Antibody Fv variants against the bacterial nucleoid-associated protein E2O71_01140

Target sequence (residues named without a prefix): MSRPPPDLTQMLQQAQELGGKLKRVQDELRHRTARATVGGGMVEVTVNGRMELVSVRINPQAVDPRDVEMLQDLVVAAVNQAMRRAQEMAQQAMQEAIGVPLGDVMGLLGSSG

Starting Fv (heavy chain H: and light chain L:, each numbered sequentially): VH: EVQLVESGGGLVQPGGSLRLSCAASEFDISSHPMSWVRQAPGKGLEWVSVIWLLGSIDYADSVKGRFTISRDSSKNTLYLQMNSLRAEDTAVYYCARETLLNVILYWGQGTLVTVSS VL: DIQMTQPPSPLFASVGDRVTITCRASQSIGHFVAWYQQKPGKAPKLLIYKADKLQSGVPSRFSGSGSETEFTLTISSLQPDDFATYYCQQSFNDEMTFGQGTKVEIK

Predicted complex (target, then binder):
Amino acid sequence: MSRPPPDLTQMLQQAQELGGKLKRVQDELRHRTARATVGGGMVEVTVNGRMELVSVRINPQAVDPRDVEMLQDLVVAAVNQAMRRAQEMAQQAMQEAIGVPLGDVMGLLGSSG
Amino acid sequence: EVQLVESGGGLVQPGGSLRLSCAASEFDISSHPMSWVRQAPGKGLEWVSVIWLLGSIDYADSVKGRFTISRDSSKNTLYLQMNSLRAEDTAVYYCARETLLNVILYWGQGTLVTVSS
Amino acid sequence: DIQMTQPPSPLFASVGDRVTITCRASQSIGHFVAWYQQKPGKAPKLLIYKADKLQSGVPSRFSGSGSETEFTLTISSLQPDDFATYYCQQSFNDEMTFGQGTKVEIK
Repeated sequence: MSRPPPDLTQMLQQAQELGGKLKRVQDELRHRTARATVGGGMVEVTVNGRMELVSVRINPQAVDPRDVEMLQDLVVAAVNQAMRRAQEMAQQAMQEAIGVPLGDVMGLLGSSG
Repeated sequence: EVQLVESGGGLVQPGGSLRLSCAASEFDISSHPMSWVRQAPGKGLEWVSVIWLLGSIDYADSVKGRFTISRDSSKNTLYLQMNSLRAEDTAVYYCARETLLNVILYWGQGTLVTVSS
Repeated sequence: DIQMTQPPSPLFASVGDRVTITCRASQSIGHFVAWYQQKPGKAPKLLIYKADKLQSGVPSRFSGSGSETEFTLTISSLQPDDFATYYCQQSFNDEMTFGQGTKVEIK
């Protein structure tokens, strides 16, 4: 079984180093949060950088048993806004940690074929 | 039936002030988000401000610092205090009742504000 | 700030035509779009909310569709009463924004 060429060895080492950085950032993102409110504070949602919901807070004035659909829609809007903010936060954290945009990283990882 | 009646529009010089009123009937204005939306002559709709059930307030950037929304629950009336008026504030101003989902179900008839020398 | 873009006005049509008005959001807003009809000298009137829900009292020839960034209002068979200006509005966040409007005029 032949050794990989020196170019392949360097690419593998670079991929391992990048994978290590990304793993560390992913671990850190679990502890960073983004928040959104809808309805002037009626629903507040907090999401972490791993796209996990941390909390949902609902003001009792948003709860009407005869209009459950309204509450459901408020929650959907708040979750989607919080998730968008968390995604932006996570993308920025990844860029800051590795010094290049993720698109450039994906190009580097895929260029050996 | 739900009704919203605006008043207080008129002709004012640039830099002047006006106070718009919106009298509401058949509902308590403190129980719903209440907003102002304006429309310059021949132009589209532009949201101006909202006051929420909990009393928090949002303003469009174009009016922030110059306009103040308020309500008086005892008179069931929404207000818009407009200061430092500019020509670009010329518009029909609509009083609106929003749902909690940022949709306008009820509109008033509008009141015209003209800012001109 | 979420921008809502509608096609250039006016849109010319004849009674009986199927009319489609589009609206594009500058970001994904789920299904949180409302559509309003406005006739000259009148306040706007809500037609559609949540992209495809018909408001009470609105004729069934009006329908809405779309999600995320691209939305449509459809009038299945244009009636004389339907010549008006139509606005889309994002209802996704608390600082609502409107499209610039699409005026439907007689051909």

All structures and binding effects here were predicted by a model, and experiments might show something different.

1. H:Leu53 was changed to Val, H:Leu54 to Asn and L:Phe92 to Trp. Both leucines had rested on Met42, while L:Phe92 lay against Asn80 and Gln81 and hydrogen-bonded to Gln81 through its backbone. Relative to the starting design, the first incumbent, these changes made the Fv a far poorer predicted binder. The variant could not be placed reliably on the target, and no single change could be blamed.

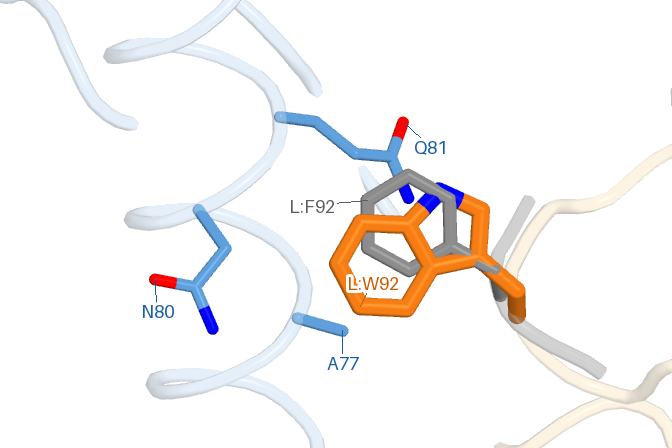
L:Phe92 to Trp, with the old side chain gray, the new one orange, and target residues Ala77, Asn80 and Gln81 blue. Only one of the repeated predictions is pictured each time, with dashes for its possible hydrogen bonds; only those that persist from model to model count as bonds in the text.

2. H:Leu101, which sat in CDR-H3 against the helical residues Met70, Asp73 and Leu74, was changed to Tyr. Predicted affinity was greatly diminished versus the incumbent. No dependable binding geometry emerged; a rigid ring may have fitted poorly against this helix.

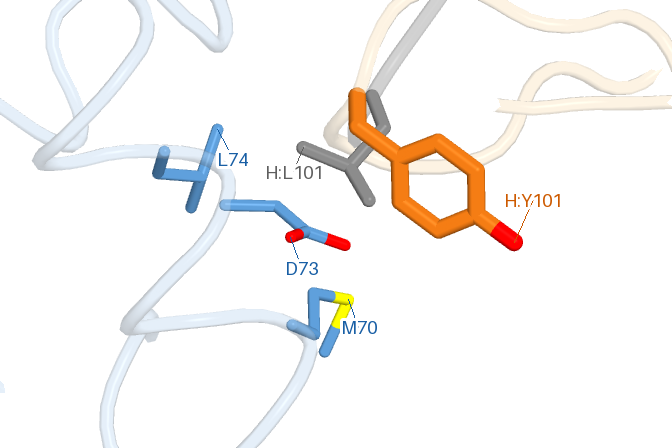
H:Leu101 to Tyr, beside target Met70, Asp73 and Leu74.

3. H:Leu54, a CDR-H2 contact of Met42, was changed to Ile. Carrying this change, the modeled complex appeared about as stable as the incumbent, which was kept. The isoleucine only grazed Gly40, Met42, Asn59 and Gln61, suggesting that close packing here contributed little.

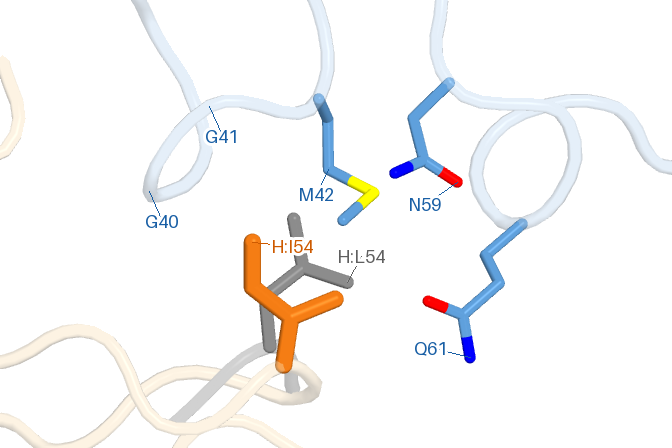
H:Leu54 to Ile, near target Gly40, Met42, Asn59 and Gln61.

4. H:Ser56, in CDR-H2 and just within reach of Gly40, was changed to Val. As modeled, this appeared to enhance binding, and the variant became the incumbent. The valine settled onto Gly40, and H:Leu54 gained contact with Gly41. Glycines leave their backbone exposed, and a compact nonpolar side chain probably covered this target loop better than serine had.

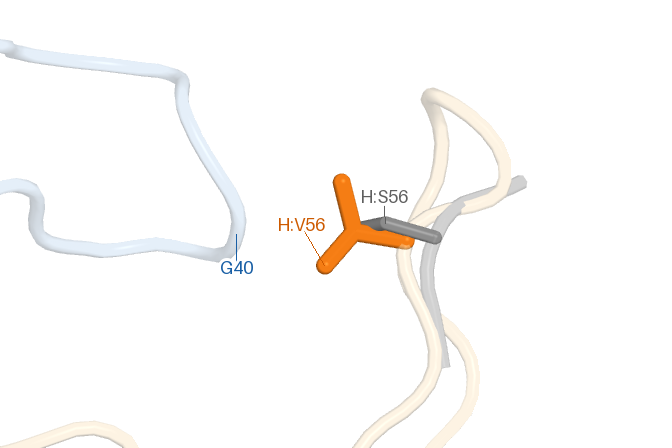
H:Ser56 to Val, beside target Gly40.

5. H:Leu100, lying against Met42 and Leu74 in CDR-H3, was changed to Ile. Relative to the incumbent, this made the Fv a much poorer predicted binder. There was no trustworthy pose to inspect. Since the two residues are isomers, shape was the likely cause: isoleucine branches closer to the backbone.

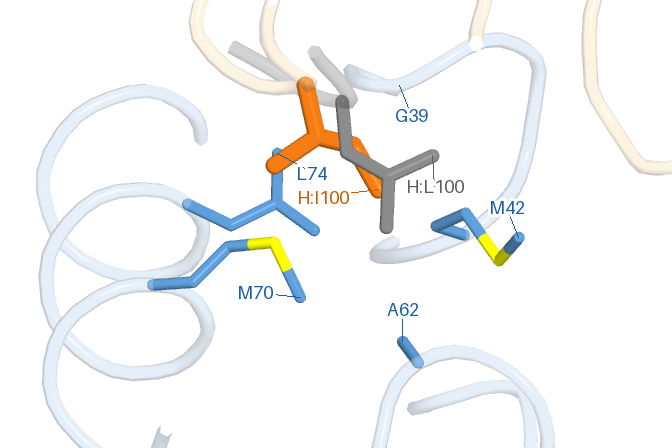
H:Leu100 to Ile, among target Met42, Met70 and Leu74.

6. H:Leu54 was changed to Tyr, H:Val56 to Arg and L:Phe32 to Gly. The leucine had touched Gly41, Met42 and Asn59, the valine Gly40, and the CDR-L1 phenylalanine Asp73, Val76 and Ala77. Computed affinity fell below the incumbent's. Both new heavy-chain residues hydrogen-bonded to the Gly40 backbone, and H:Leu100 reached Met70, but L:Gly32 made no lasting contact. L:Phe92 also lost Asn80, and L:Asp94 lost Val38 and its bond to Gly39. Removing the ring from the helix may have outweighed the gains, though that change was not tested alone.

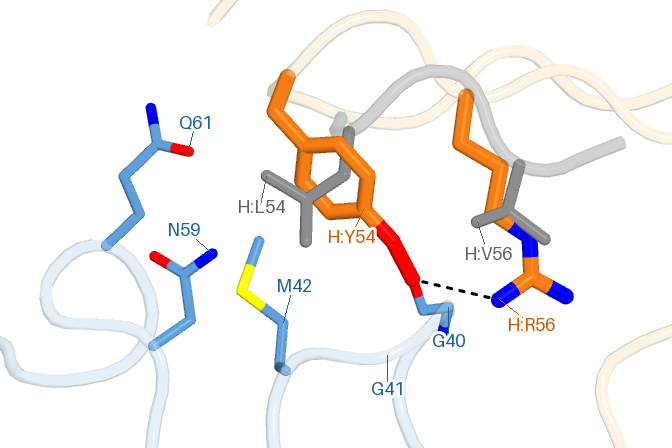
H:Leu54 to Tyr and H:Val56 to Arg, near target Gly40, Gly41, Met42 and Asn59.

7. H:Leu101, still against Met70, Asp73 and Leu74, was changed to Phe. With this change, the modeled complex appeared far less stable than the incumbent. Its geometry was uncertain, but the result suggested that tyrosine's hydroxyl had not been the main difficulty in variant 2.

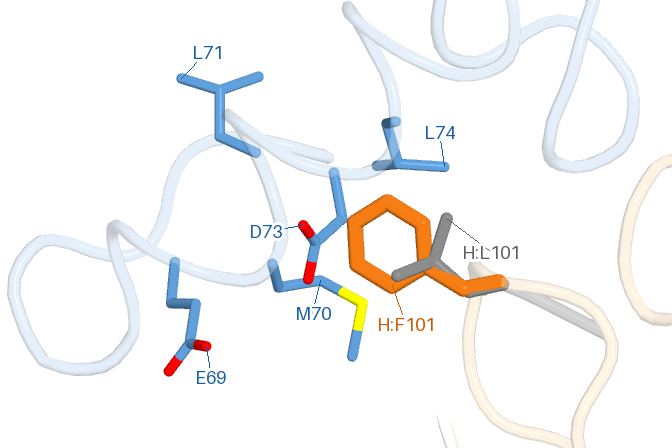
H:Leu101 to Phe, laid onto the earlier design's pose beside target Met70, Asp73 and Leu74.

8. H:Leu101 to Tyr was tried again at the same patch of helix, now with H:Val56 present. In the model, it appeared to impair binding severely. Again no reliable pose was found, so the gain in CDR-H2 evidently could not compensate.

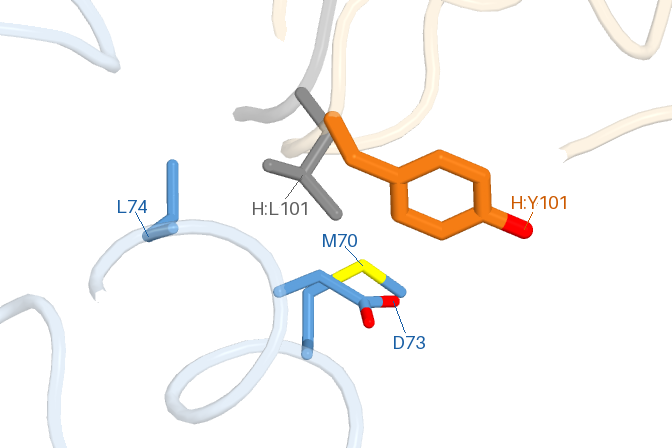
H:Leu101 to Tyr, facing target Met70, Asp73 and Leu74.

9. L:Phe92, the CDR-L3 residue against Asn80 and Gln81, was changed to Trp on its own. Relative to the incumbent, this made the Fv a poorer predicted binder. Tryptophan kept both contacts and the backbone hydrogen bond, but L:Phe32 lost Asp73 and L:Asp94 lost Val38. The larger ring probably fitted at its neighbors' expense.

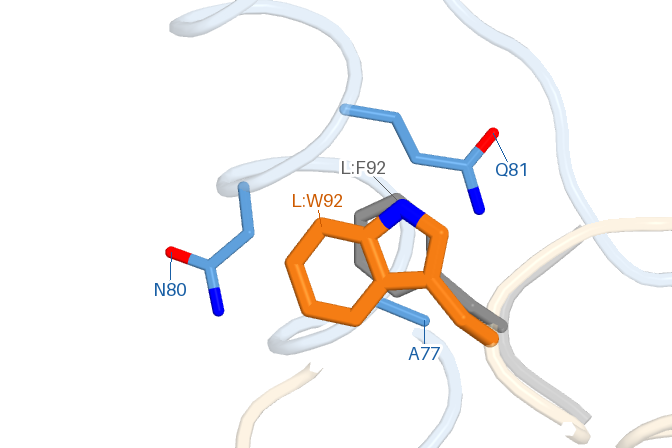
L:Phe92 to Trp, beside target Ala77, Asn80 and Gln81.

10. H:Trp52, which covered Gly39 and Gly40 from CDR-H2, was changed to Ile. Predicted affinity dropped sharply versus the incumbent. The model gave no convincing placement. A broad, flat indole can lie along exposed peptide bonds, which isoleucine presumably could not match.

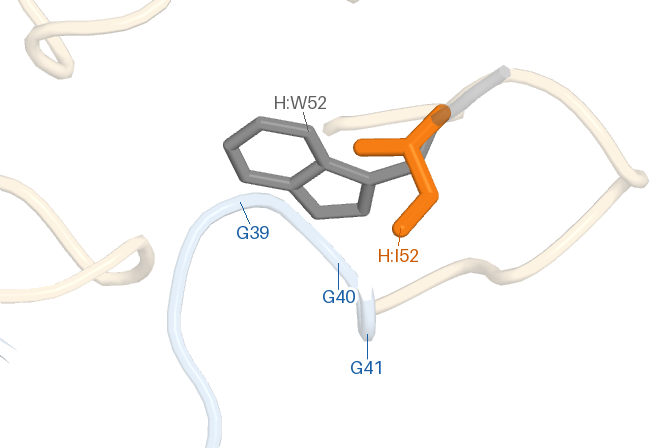
H:Trp52 to Ile, laid onto the earlier design's pose beside target Gly39, Gly40 and Gly41.

11. H:Leu100 was changed to Gln, L:Phe32 to Trp and L:Asp94 to Asn. The leucine had contacted Met42 and Leu74, and the phenylalanine Asp73, Val76 and Ala77; the aspartate had touched Val38 and hydrogen-bonded to the backbone of Gly39 and Gly40. Carrying these changes, the modeled complex appeared less stable than the incumbent. H:Gln100 kept only Leu74, L:Trp32 kept only Ala77, and L:Asn94 held nothing steadily. Packing of L:Gln27 on Arg84 and L:Phe92 on Asn80 also disappeared. The loss plausibly reflected this general thinning of the interface.

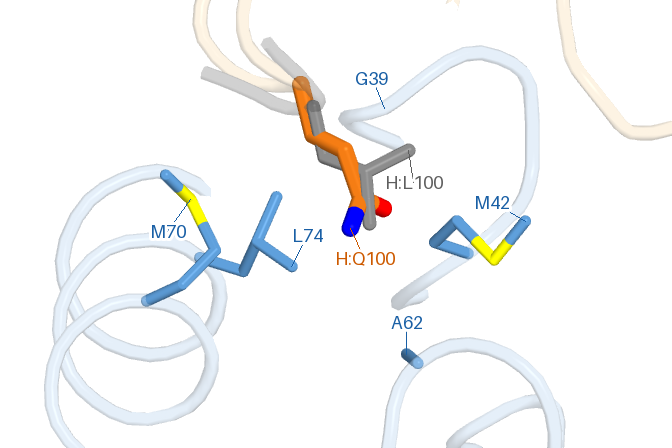
H:Leu100 to Gln, among target Met42, Met70 and Leu74.

12. H:Leu101, in contact with Met70, Asp73 and Leu74, was changed to Arg. As modeled, this appeared to enhance binding, and the variant became the incumbent. Arginine preserved those contacts, while H:Leu100 gained Met70. Its flexible aliphatic stem probably stood in for leucine in a way the rings could not. A positive charge near Asp73 may also have helped, although it formed no salt bridge in this structure.

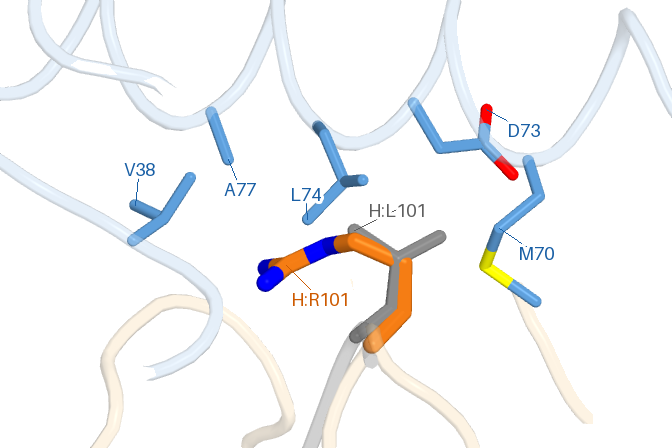
H:Leu101 to Arg, beside target Met70, Asp73 and Leu74.

13. H:Arg101 was changed to Tyr, L:Phe92 to Leu and L:Asn93 to Ser. The arginine had lain against Met70, Asp73 and Leu74, and the phenylalanine against Ala77, Asn80 and Gln81; the asparagine had brushed Gln81. Relative to the incumbent, the changes made the Fv a poorer predicted binder. H:Tyr101 only skimmed Met70 and Leu74, L:Leu92 lost Asn80, and L:Ser93 stayed marginal. Earlier results made the tyrosine the likeliest cause, without excluding the others.

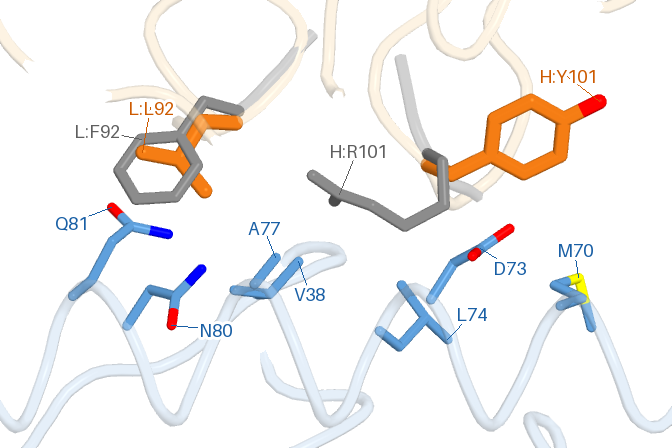
L:Phe92 to Leu and H:Arg101 to Tyr, along target Met70, Asp73, Leu74, Ala77, Asn80 and Gln81.

14. L:Phe92, resting on Ala77, Asn80 and Gln81, was changed to Gln. Predicted affinity was roughly retained, and the incumbent stayed. Glutamine lost Asn80 but kept Ala77, Gln81 and the backbone hydrogen bond, while H:Arg101 gained a salt bridge with Asp73. A ring therefore seemed dispensable here, although the new bridge may have offset a cost.

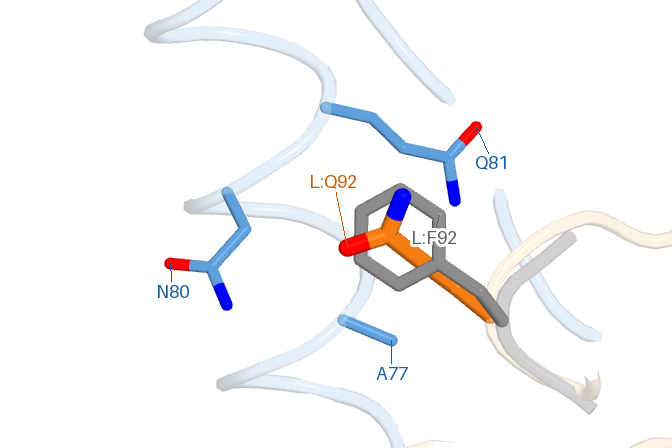
L:Phe92 to Gln, beside target Ala77, Asn80 and Gln81.

15. L:Gln27 was changed to Trp, L:Asn93 to His and L:Asp94 to Leu. The glutamine had leaned on Arg84 and the asparagine had grazed Gln81; the aspartate had touched Val38 and Gly39 and bonded to the Gly39 and Gly40 backbone. With these changes, the modeled complex appeared far less stable than the incumbent. L:Trp27 still met Arg84, but neither L:His93 nor L:Leu94 made steady contact. H:Leu54 lost Asn59, and L:Phe32 lost Ala77. A leucine side chain cannot hydrogen-bond, so release of the glycine loop was a plausible, though unisolated, cause.

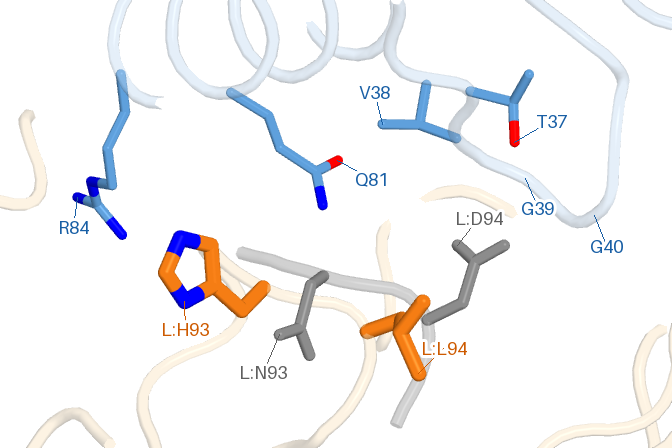
L:Asp94 to Leu and L:Asn93 to His, near target Val38, Gly39, Gly40 and Gln81.

16. H:Met34, a CDR-H1 residue with no persistent target contact, was changed to Ile. In the model, this appeared to leave binding essentially unaffected, and the incumbent was kept. Isoleucine likewise stayed clear of the target, which probably explained the indifference.

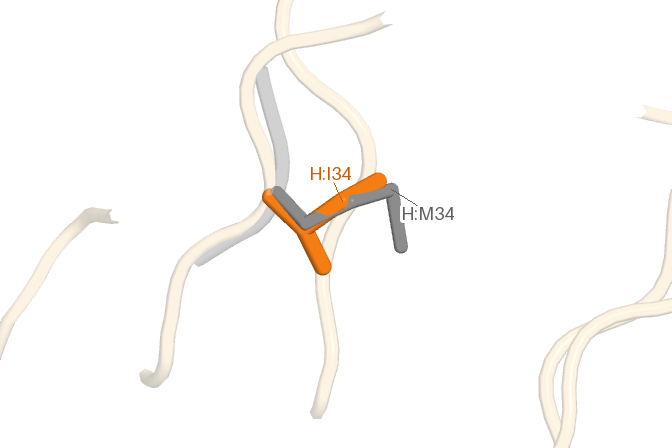
H:Met34 to Ile, with no target residue close enough to draw.

17. H:Leu53 was changed to Ile, H:Glu98 to Gln and L:Asn93 to Asp. The leucine had rested on Met42, the glutamate had made no lasting contact, and the asparagine had brushed Gln81. Relative to the incumbent, the changes made the Fv a better predicted binder, and all were carried forward. Each new residue repeated its predecessor's pattern, so the contacts did not explain the gain, and no single change could be credited.

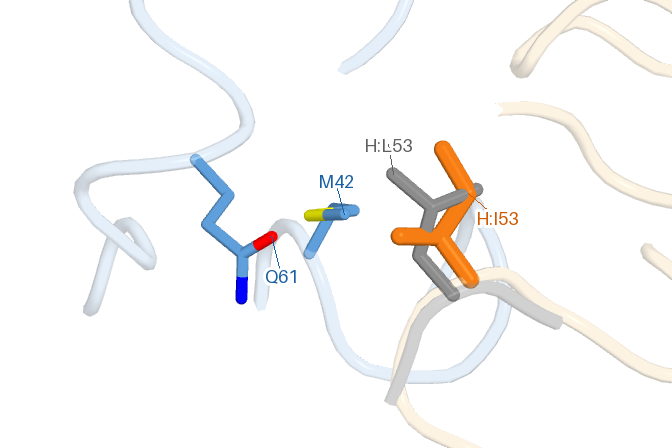
H:Leu53 to Ile, beside target Met42 and Gln61.

18. H:Val56 was changed to Ile, H:Arg101 to Phe and L:Asp93 to Thr. The valine had covered Gly40, the arginine had lain against Met70, Asp73 and Leu74, and the aspartate had grazed Gln81. Computed affinity was diminished versus the incumbent. H:Ile56 only skimmed Gly40 and Gly41, and L:Thr93 remained peripheral. H:Phe101 met Val38, Asp73, Leu74 and Ala77, but neither it nor H:Leu100 packed against Met70. Looser coverage of Met70 and Gly40 may both have contributed.

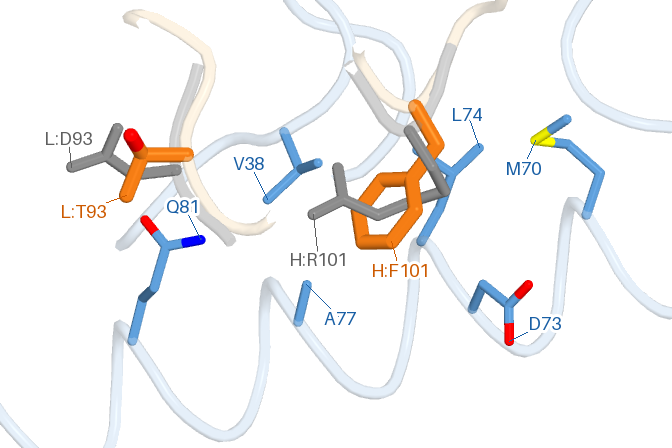
H:Arg101 to Phe and L:Asp93 to Thr, near target Val38, Met70, Asp73, Leu74, Ala77 and Gln81.

The best design overall was variant 17, which carried H:Leu53 to Ile, H:Ser56 to Val, H:Glu98 to Gln, H:Leu101 to Arg and L:Asn93 to Asp. It was predicted to bind far better than the starting Fv, and its interface was modeled with moderate confidence.

Final sequence: VH: EVQLVESGGGLVQPGGSLRLSCAASEFDISSHPMSWVRQAPGKGLEWVSVIWILGVIDYADSVKGRFTISRDSSKNTLYLQMNSLRAEDTAVYYCARQTLRNVILYWGQGTLVTVSS VL: DIQMTQPPSPLFASVGDRVTITCRASQSIGHFVAWYQQKPGKAPKLLIYKADKLQSGVPSRFSGSGSETEFTLTISSLQPDDFATYYCQQSFDDEMTFGQGTKVEIK

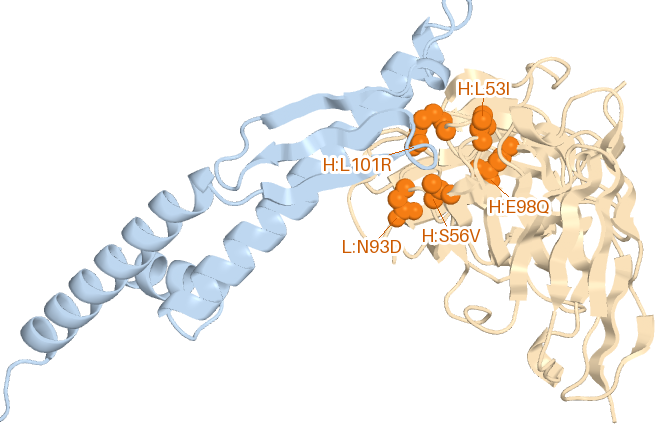
The whole final complex, with the target pale blue, the binder pale orange, and side chains that differ from the start as orange spheres.

The predictions favored a binder that held both the target's glycine loop and its helical face from Glu69 to Arg84. At the loop, they preferred a broad aromatic at H:52 and a compact nonpolar valine at H:56. Aliphatic residues at H:53 and H:54 covered neighboring Met42, with some latitude between leucine and isoleucine. Aspartate at L:94 bonded to the loop backbone and seemed worth keeping, although it was only replaced alongside other changes.

Along the helix, the predictions favored leucine at H:100, spanning Met42, Met70 and Leu74, and a long, flexible, positive arginine at H:101. L:Phe32 covered Asp73, Val76 and Ala77, L:Gln27 hydrogen-bonded to Arg84, and L:Lys50, never varied, formed salt bridges with Glu69 and Asp73. L:92 accepted phenylalanine or glutamine against Gln81. The predictions argued against tyrosine or phenylalanine at H:101, isoleucine at H:52 or H:100, and tryptophan at L:92, and, less directly, against giving up L:Phe32 or L:Asp94.